# Reading a nanobody interface on a DUF5615 protein

The starting design is a 122-residue nanobody set against a DUF5615 domain-containing protein from Bacteroidota.

Target: MKILLDENLPVKLKFNLTEFDTYTVRDMSWNSYKNGALLKAAVENEFICFITSDKNIQFQHKLSELNLSFIILNIKLLKWEYIEPLVEKLKETIKTAEIGKIYSIHN

Starting nanobody: QVQLQESGGGLVQAGGSLRLSCAASGSISRINNMGWYRQAPGKEREFVATIYRDGDTGYADSVKGRFTISRDNAKNTVYLQMNSLKPEDTAVYYCAVIASNPSNPGLVREYWGQGTQVTVSS

Modelled complex:
């Protein structure tokens, strides 16, 4: 399963998702891509899931038309300490996530 | 498809130095970043260092100031200079490369080497 982590997430999250084929936006050299271009590039690169902390992604039109699932980490701070407790739930959500659907993960 | 060959491992006394090399060959269109990971017996694989195409680097906290990553883009080769080695550095060291293939140059994958043993005796 090819998984894309949004740029602002700690890189340590990648190293805790080793059972998946996990890449960061920076691994792909997509740091300068705007959201529309980023999501199009992800589909073209055979990503199936995009993980972000940006809640605003859920308000973008036509996400259901993309061949991606979306997972929002609902955290107060972009620090490993706030993400680590969510890792097991995140792994389970990745495995069951449906294409074109948006999932939110809370503490 | 893509082959990664690590070299430079071996046995060294604490305080010593080793230099690891990893050459990438095969069907490679473009290399985005190259890096090193390690795995000690009974432990999970852990990140050591990475170097991006623009030359920027990242290090695990446990190796900062002791290890230096560099790359030779003409040879598709990444190096890890390991100084002030400690017994805790004993592990199999794996090279990893994020690259695209000429048959689908827009498609990027992470490739792994077979590993090279580093053993640091006290």

The nanobody's CDR1 loop meets the target's Asp27, CDR2 meets Arg26, and framework aromatics rest on Phe15. CDR3 reaches the target's strand residues Lys2 and Tyr23, along with Lys14, Met28, Asn45 and Glu46. Numbering is sequential along each chain rather than following an antibody scheme.

All structures and outcomes here are computed, so real binding may differ. Each variant mutates the baseline, the best nanobody so far, and is compared with it.

## CDR2 and CDR1 along the target's helices

Q: Would G58I be expected to raise or lower binding?

A: Raise it, by a large margin. Gly58 in CDR2 has no side chain and makes no lasting contact, whereas Ile58 settles against the target's helical Val11. Covering that nonpolar surface probably explains the gain, though contacts also shift elsewhere. This variant becomes the baseline.

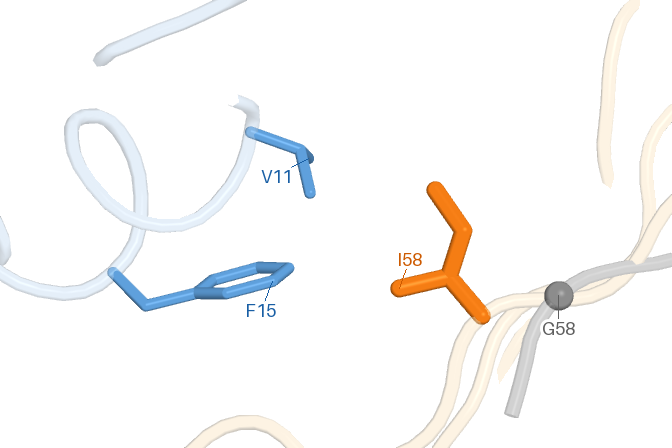
G58I beside the target's Val11 and Phe15, with old side chains gray, new ones orange and target residues blue. In every panel, a dashed line is a polar contact in that particular model; the text goes by what most predictions agree on, which may be fewer bonds.

Q: Is the interaction likely to be reinforced by N33G?

A: No, it is likely left as is. CDR1 loses Asn33's hydrogen bond to the target's Asp27, but the binder's Tyr52 picks one up to the same residue, perhaps compensating. The baseline stays.

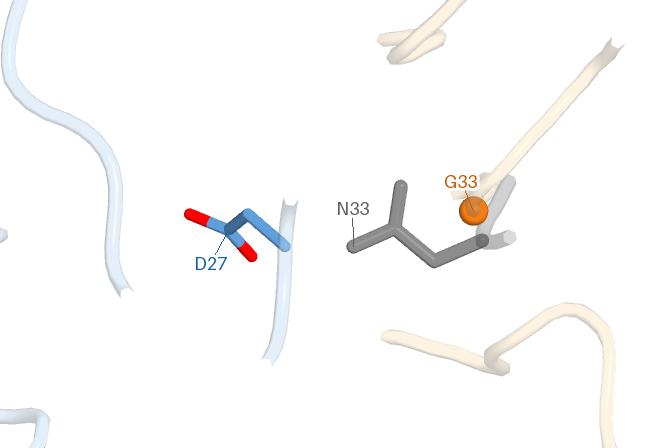
N33G near the target's Asp27.

## CDR3 at the target's strand

Q: What is the verdict on G106H with E110R?

A: Beneficial, by prediction. Glu110 already touches the target's Tyr23. The longer, positive Arg110 keeps that contact and adds a salt bridge to the target's Asp21 and a hydrogen bond to its Thr22 backbone, despite lying near its positive Lys14. His106 retains glycine's backbone hydrogen bond to the target's Asn45. Arginine looks the likelier contributor, but neither mutation is tested alone. Both join the baseline.

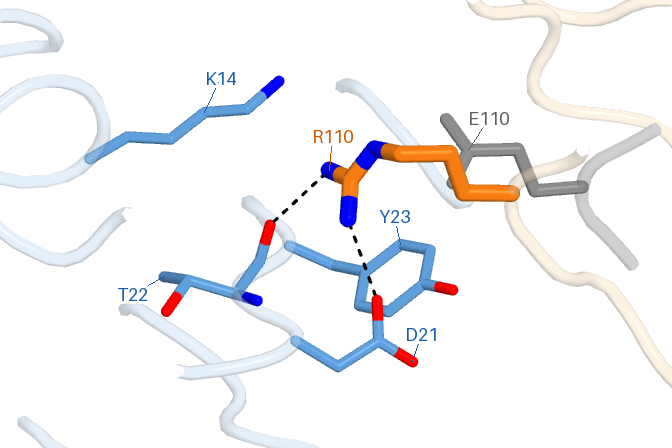
E110R among the target's Lys14, Asp21, Thr22 and Tyr23.

Q: Would passing over R109K with R110A mean missing a better binder?

A: No, predicted binding declines. Ala110 still contacts the target's Tyr23 but cannot bond to Asp21 or Thr22. Position 109 only grazes the target's Tyr23 with either side chain, so losing Arg110 is the more plausible cause. Neither mutation is kept.

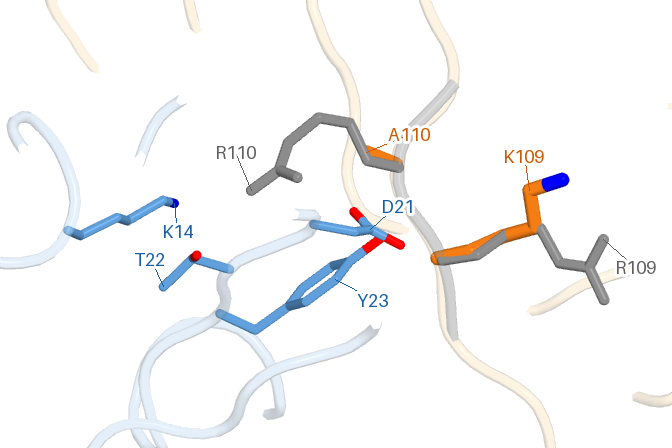
R110A and R109K with the target's Lys14, Asp21, Thr22 and Tyr23.

## Polar contacts from Arg26 to Glu44 on the target

Q: After N32S and D56S, does predicted binding go down?

A: Yes, it does. Ser32 preserves Asn32's hydrogen bond to the target's Asp27 backbone. In CDR2, Asp56 lies against the target's Arg26 and forms a salt bridge with it, while Ser56 offers only a hydrogen bond. Losing both charge pairing and close fit may be the cost. The baseline holds.

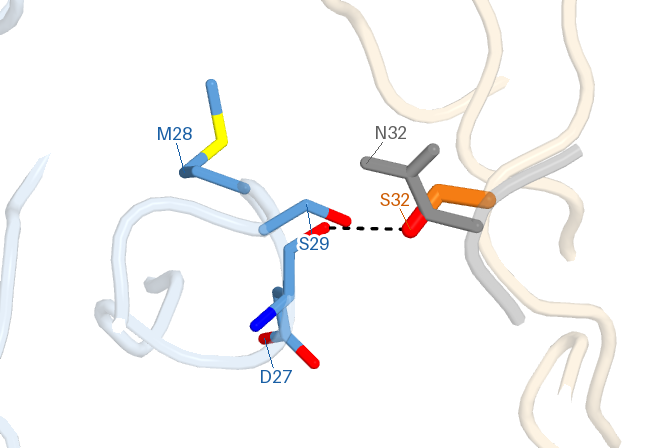
N32S beside the target's Asp27, Met28 and Ser29.

Q: Should N32G with H106E raise or lower binding?

A: Lower it, most likely. Gly32 gives up the hydrogen bond to the target's Asp27 backbone. Glu106 keeps its backbone link to the target's Asn45 but puts a negative charge near Glu44. Either could hurt, and neither is carried forward.

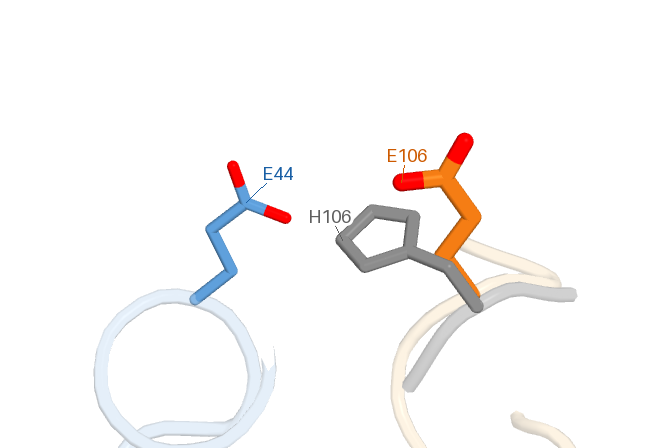
H106E near the target's Glu44.

Q: Are N32W and D54K likely to reinforce the interaction?

A: No, they are predicted to undermine it severely. Trp32 trades contact with the target's Asp27 for packing and a hydrogen bond at Met28. Lys54 abandons Asp54's salt bridge to the target's Arg26, and the binder's Asp56 fits less closely there too. Reversing the charge opposite an arginine is the natural suspect, though tryptophan may contribute. The baseline is unchanged.

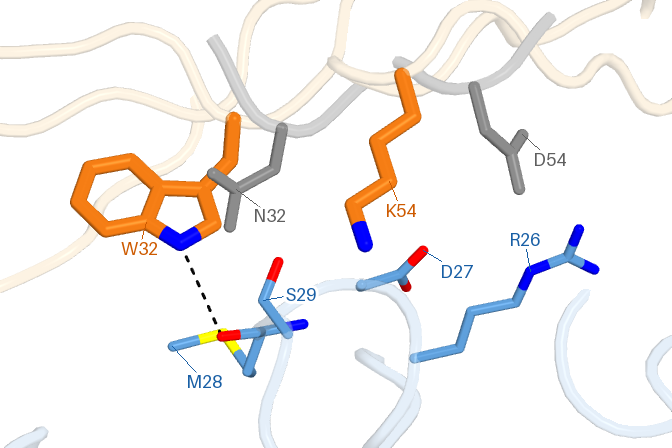
N32W and D54K by the target's Arg26, Asp27, Met28 and Ser29.

## CDR3 around the target's Met28 and Asn45

Q: How do the predictions judge L107Y with V108I?

A: As beneficial. Like leucine, Tyr107 lies against the target's Asn45 and Glu46, and it adds a hydrogen bond to Glu46. Ile108 keeps valine's contact with the target's Met28 and its backbone hydrogen bonds to Lys2 and Asn45. The larger side chains may fill this area better, though their shares cannot be separated. Both enter the baseline.

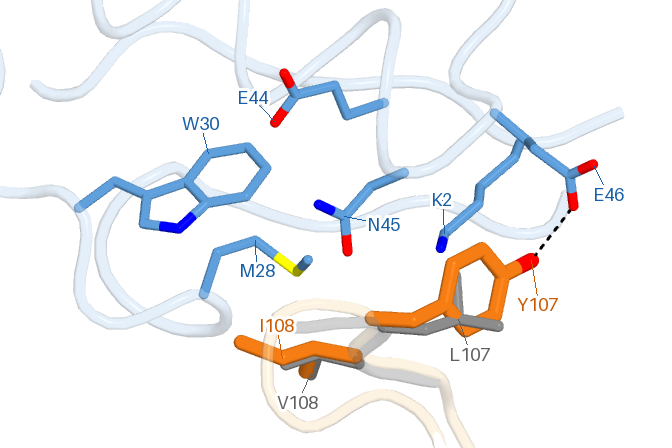
V108I and L107Y among the target's Lys2, Met28, Trp30, Glu44, Asn45 and Glu46.

Q: Would skipping I108P mean overlooking a better binder?

A: No, predicted binding falls sharply. Pro108 still touches the target's Met28, but the backbone hydrogen bonds to Lys2 and Asn45 disappear, and the binder's Tyr107 loses the target's Glu46. Proline has no backbone NH and restricts the chain's shape, which probably disrupts this stretch. Ile108 stays.

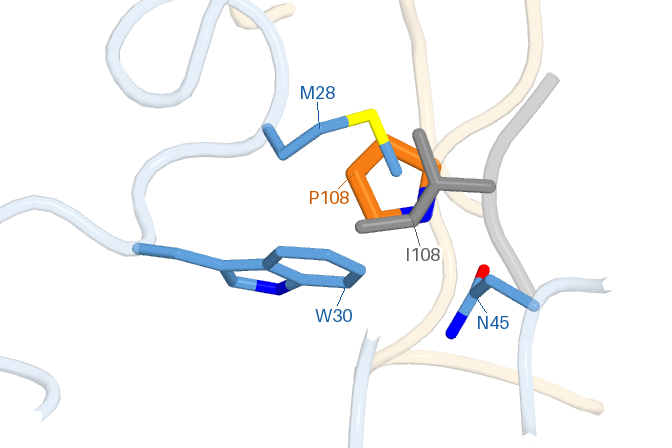
I108P near the target's Met28, Trp30 and Asn45.

Q: With Y107S and R109K, is binding expected to drop?

A: Yes. Little Ser107 only brushes the target's Asn45 and loses Glu46, while Lys109 remains as peripheral as arginine. The missing ring is the likelier cause. The baseline stands.

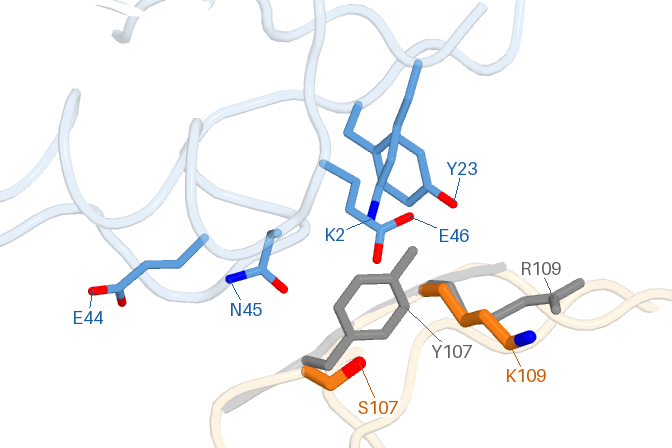
Y107S and R109K with the target's Lys2, Tyr23, Glu44, Asn45 and Glu46.

Q: Which way would I98T with R109W be expected to move binding?

A: Down, and a long way. Ile98 in CDR3 spans the target's Tyr23 and Asp27, while the smaller, more polar Thr98 reaches only Tyr23. Trp109 gains contact with the target's Lys2 but removes a charge. These modest contact changes do not readily explain so large a drop. Neither mutation is kept.

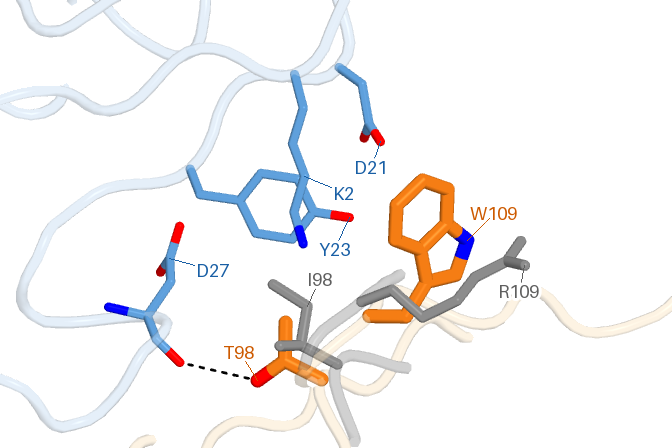
I98T and R109W with the target's Lys2, Asp21, Tyr23 and Asp27.

## The helical face and the target's Ser29 loop

Q: Is the interaction likely to gain from D56W with I58W?

A: No, it probably stays about the same. Trp58 covers the target's Val11 and Phe15, as Ile58 does in this baseline. Trp56 loses the salt bridge to the target's Arg26 but lies against both Arg26 and Val11. Extra packing may offset that loss and some lost CDR1 hydrogen bonds. The baseline remains.

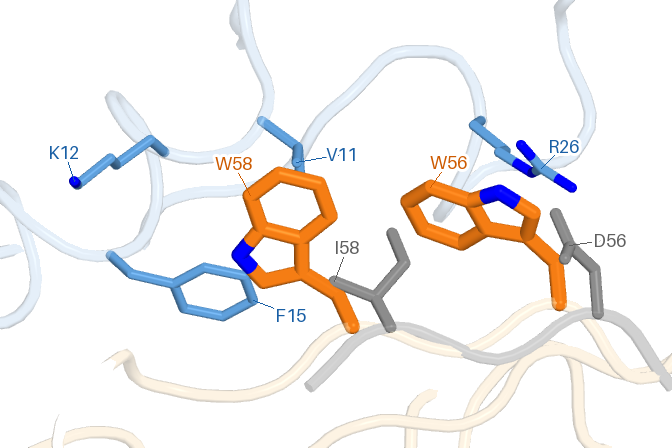
I58W and D56W by the target's Val11, Lys12, Phe15 and Arg26.

Q: And the verdict on N32Y?

A: Neutral, in the model. Here Asn32 hydrogen-bonds to the target's Ser29 and the backbone of Asp27 and Met28. Tyr32 instead rests against Met28 and Ser29, apparently an even trade. Asn32 stays.

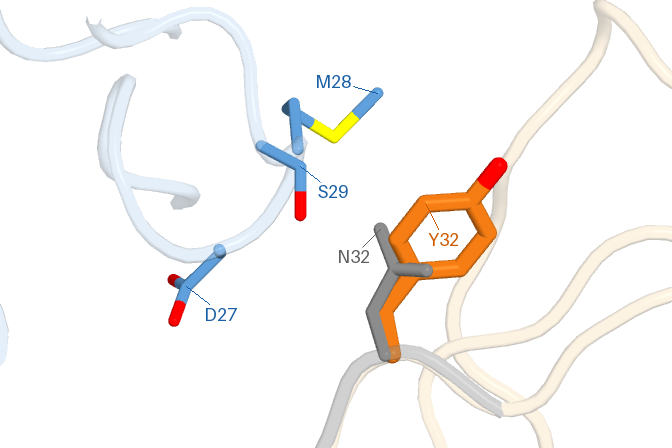
N32Y beside the target's Asp27, Met28 and Ser29.

## Side chains at positions 107 to 109 of CDR3

Q: Would leaving out Y107S with R109Q forfeit a better binder?

A: No, computed binding weakens. Ser107 again loses the target's Glu46 and most contact with Asn45, while Gln109 merely skims Tyr23. A decline with either partner at 109 points toward the serine. The baseline is retained.

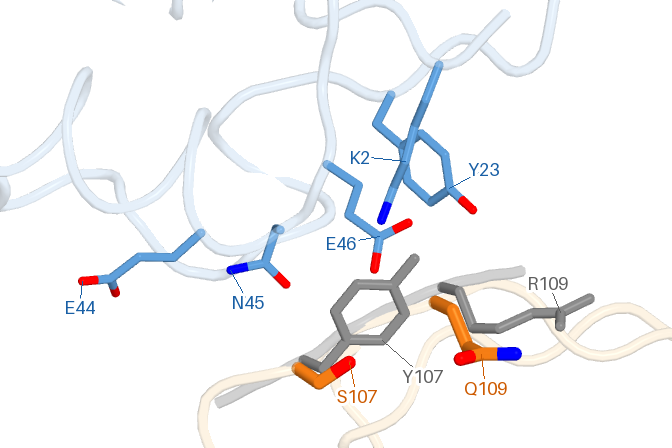
Y107S and R109Q with the target's Lys2, Tyr23, Glu44, Asn45 and Glu46.

Q: Does predicted binding fall after I108W and R109I?

A: Yes, steeply. Trp108 keeps isoleucine's contacts with the target's Lys2, Met28 and Asn45. Ile109 loses arginine's faint contacts, and the binder's Asn32 loses its bond to the target's Met28 backbone. Tryptophan may crowd the site, but the contacts leave the size of the drop unexplained. Neither mutation is adopted.

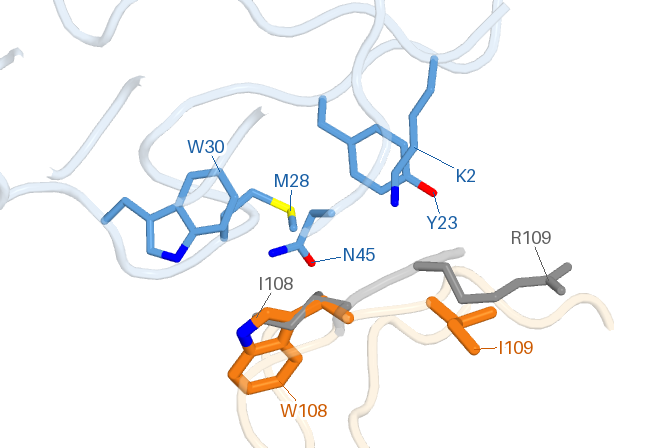
I108W and R109I with the target's Lys2, Tyr23, Met28, Trp30 and Asn45.

Q: Would Y107F be expected to strengthen or weaken binding?

A: Neither. Phe107 lacks the hydroxyl that hydrogen-bonds to the target's Glu46, yet still lies against Asn45 and Glu46. This suggests the ring matters more than that bond. Tyr107 remains in the baseline.

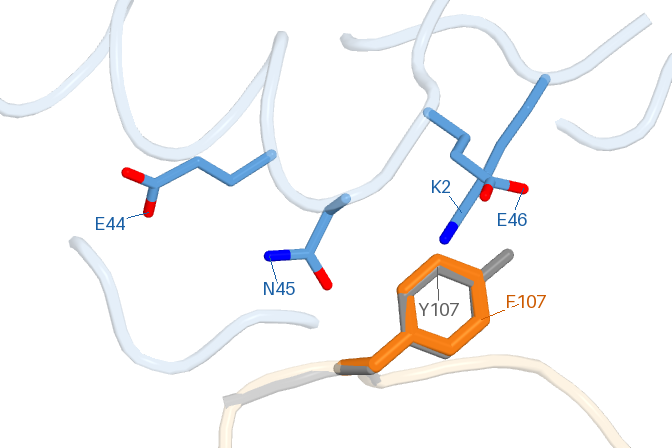
Y107F near the target's Lys2, Glu44, Asn45 and Glu46.

## CDR2 and CDR1 around the target's Arg26 and Asp27

Q: Is Y52V likely to reinforce the interaction?

A: No, it likely undermines it. Tyr52 in CDR2 rests against the target's Arg26, which the shorter Val52 hardly reaches. Aromatic rings pair well with arginine's flat, charged end, which may explain the preference. Tyr52 stays.

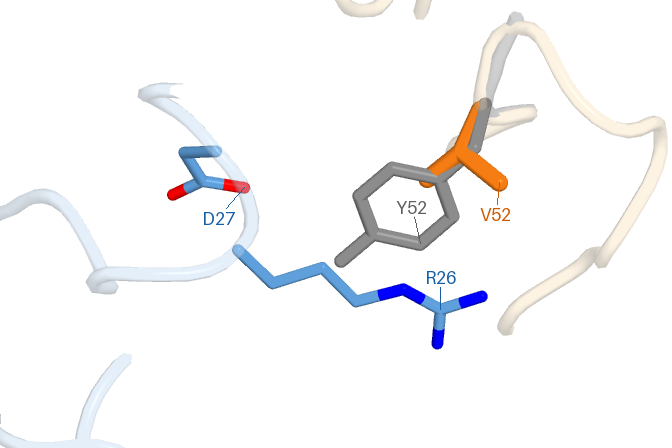
Y52V beside the target's Arg26 and Asp27.

Q: What is the computed verdict on N32V with I58G?

A: Strongly detrimental. Val32 loses asparagine's hydrogen bonds and only grazes the target's Asp27 and Ser29. Gly58 uncovers the target's Val11 and Phe15, and the binder's Asn33 loses its bond to the target's Asp27. Undoing G58I, a large gain alone, probably accounts for much of the drop. The baseline stays.

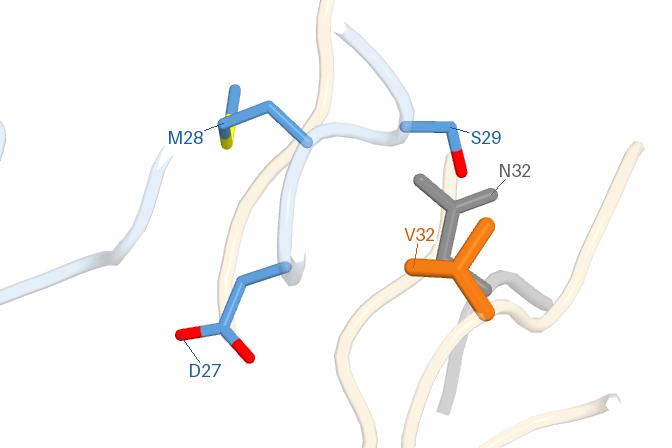
N32V beside the target's Asp27, Met28 and Ser29.

## The whole interface

The best design carries G58I, G106H, L107Y, V108I and E110R. It is predicted to bind far better than the start, with a confidently modelled interface.

Final nanobody: QVQLQESGGGLVQAGGSLRLSCAASGSISRINNMGWYRQAPGKEREFVATIYRDGDTIYADSVKGRFTISRDNAKNTVYLQMNSLKPEDTAVYYCAVIASNPSNPHYIRRYWGQGTQVTVSS

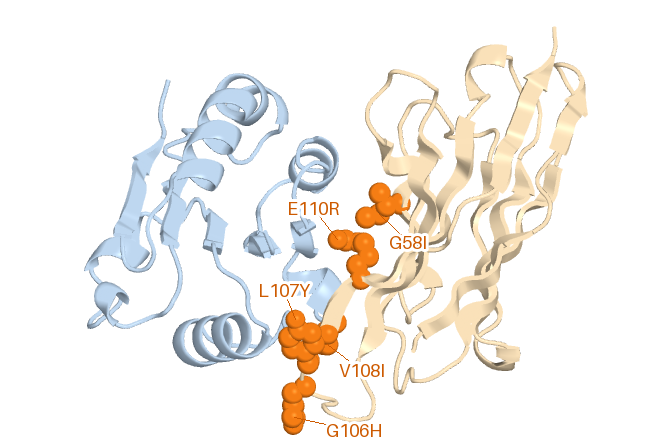
The final complex, with the target pale blue, the binder pale orange and side chains that differ from the start as orange spheres.

What does this target want? Most clearly, the predictions favor a substantial hydrophobic side chain at binder position 58, over the target's Val11 and Phe15. Around the target's Arg26, they favor an aromatic ring at 52 and, less certainly, aspartates at 54 and 56, though tryptophans at 56 and 58 together are tolerated. Position 32 accepts hydrogen-bonding asparagine or a tyrosine that packs instead, and Asn33 appears dispensable.

In CDR3, the predictions favor a ring at 107, a medium-sized aliphatic residue at 108 with its backbone free to bond to the target's Lys2 and Asn45, and arginine at 110 facing the target's Asp21. Ile98 seems worth keeping, though the evidence there, as for many of these positions, comes from paired mutations.

The predictions argue against glycine at 58, valine at 52 and proline at 108. Paired mutations also caution against serine at 107, tryptophan at 108, a positive charge at 54 opposite the target's Arg26, and a negative one at 106 beside its Glu44.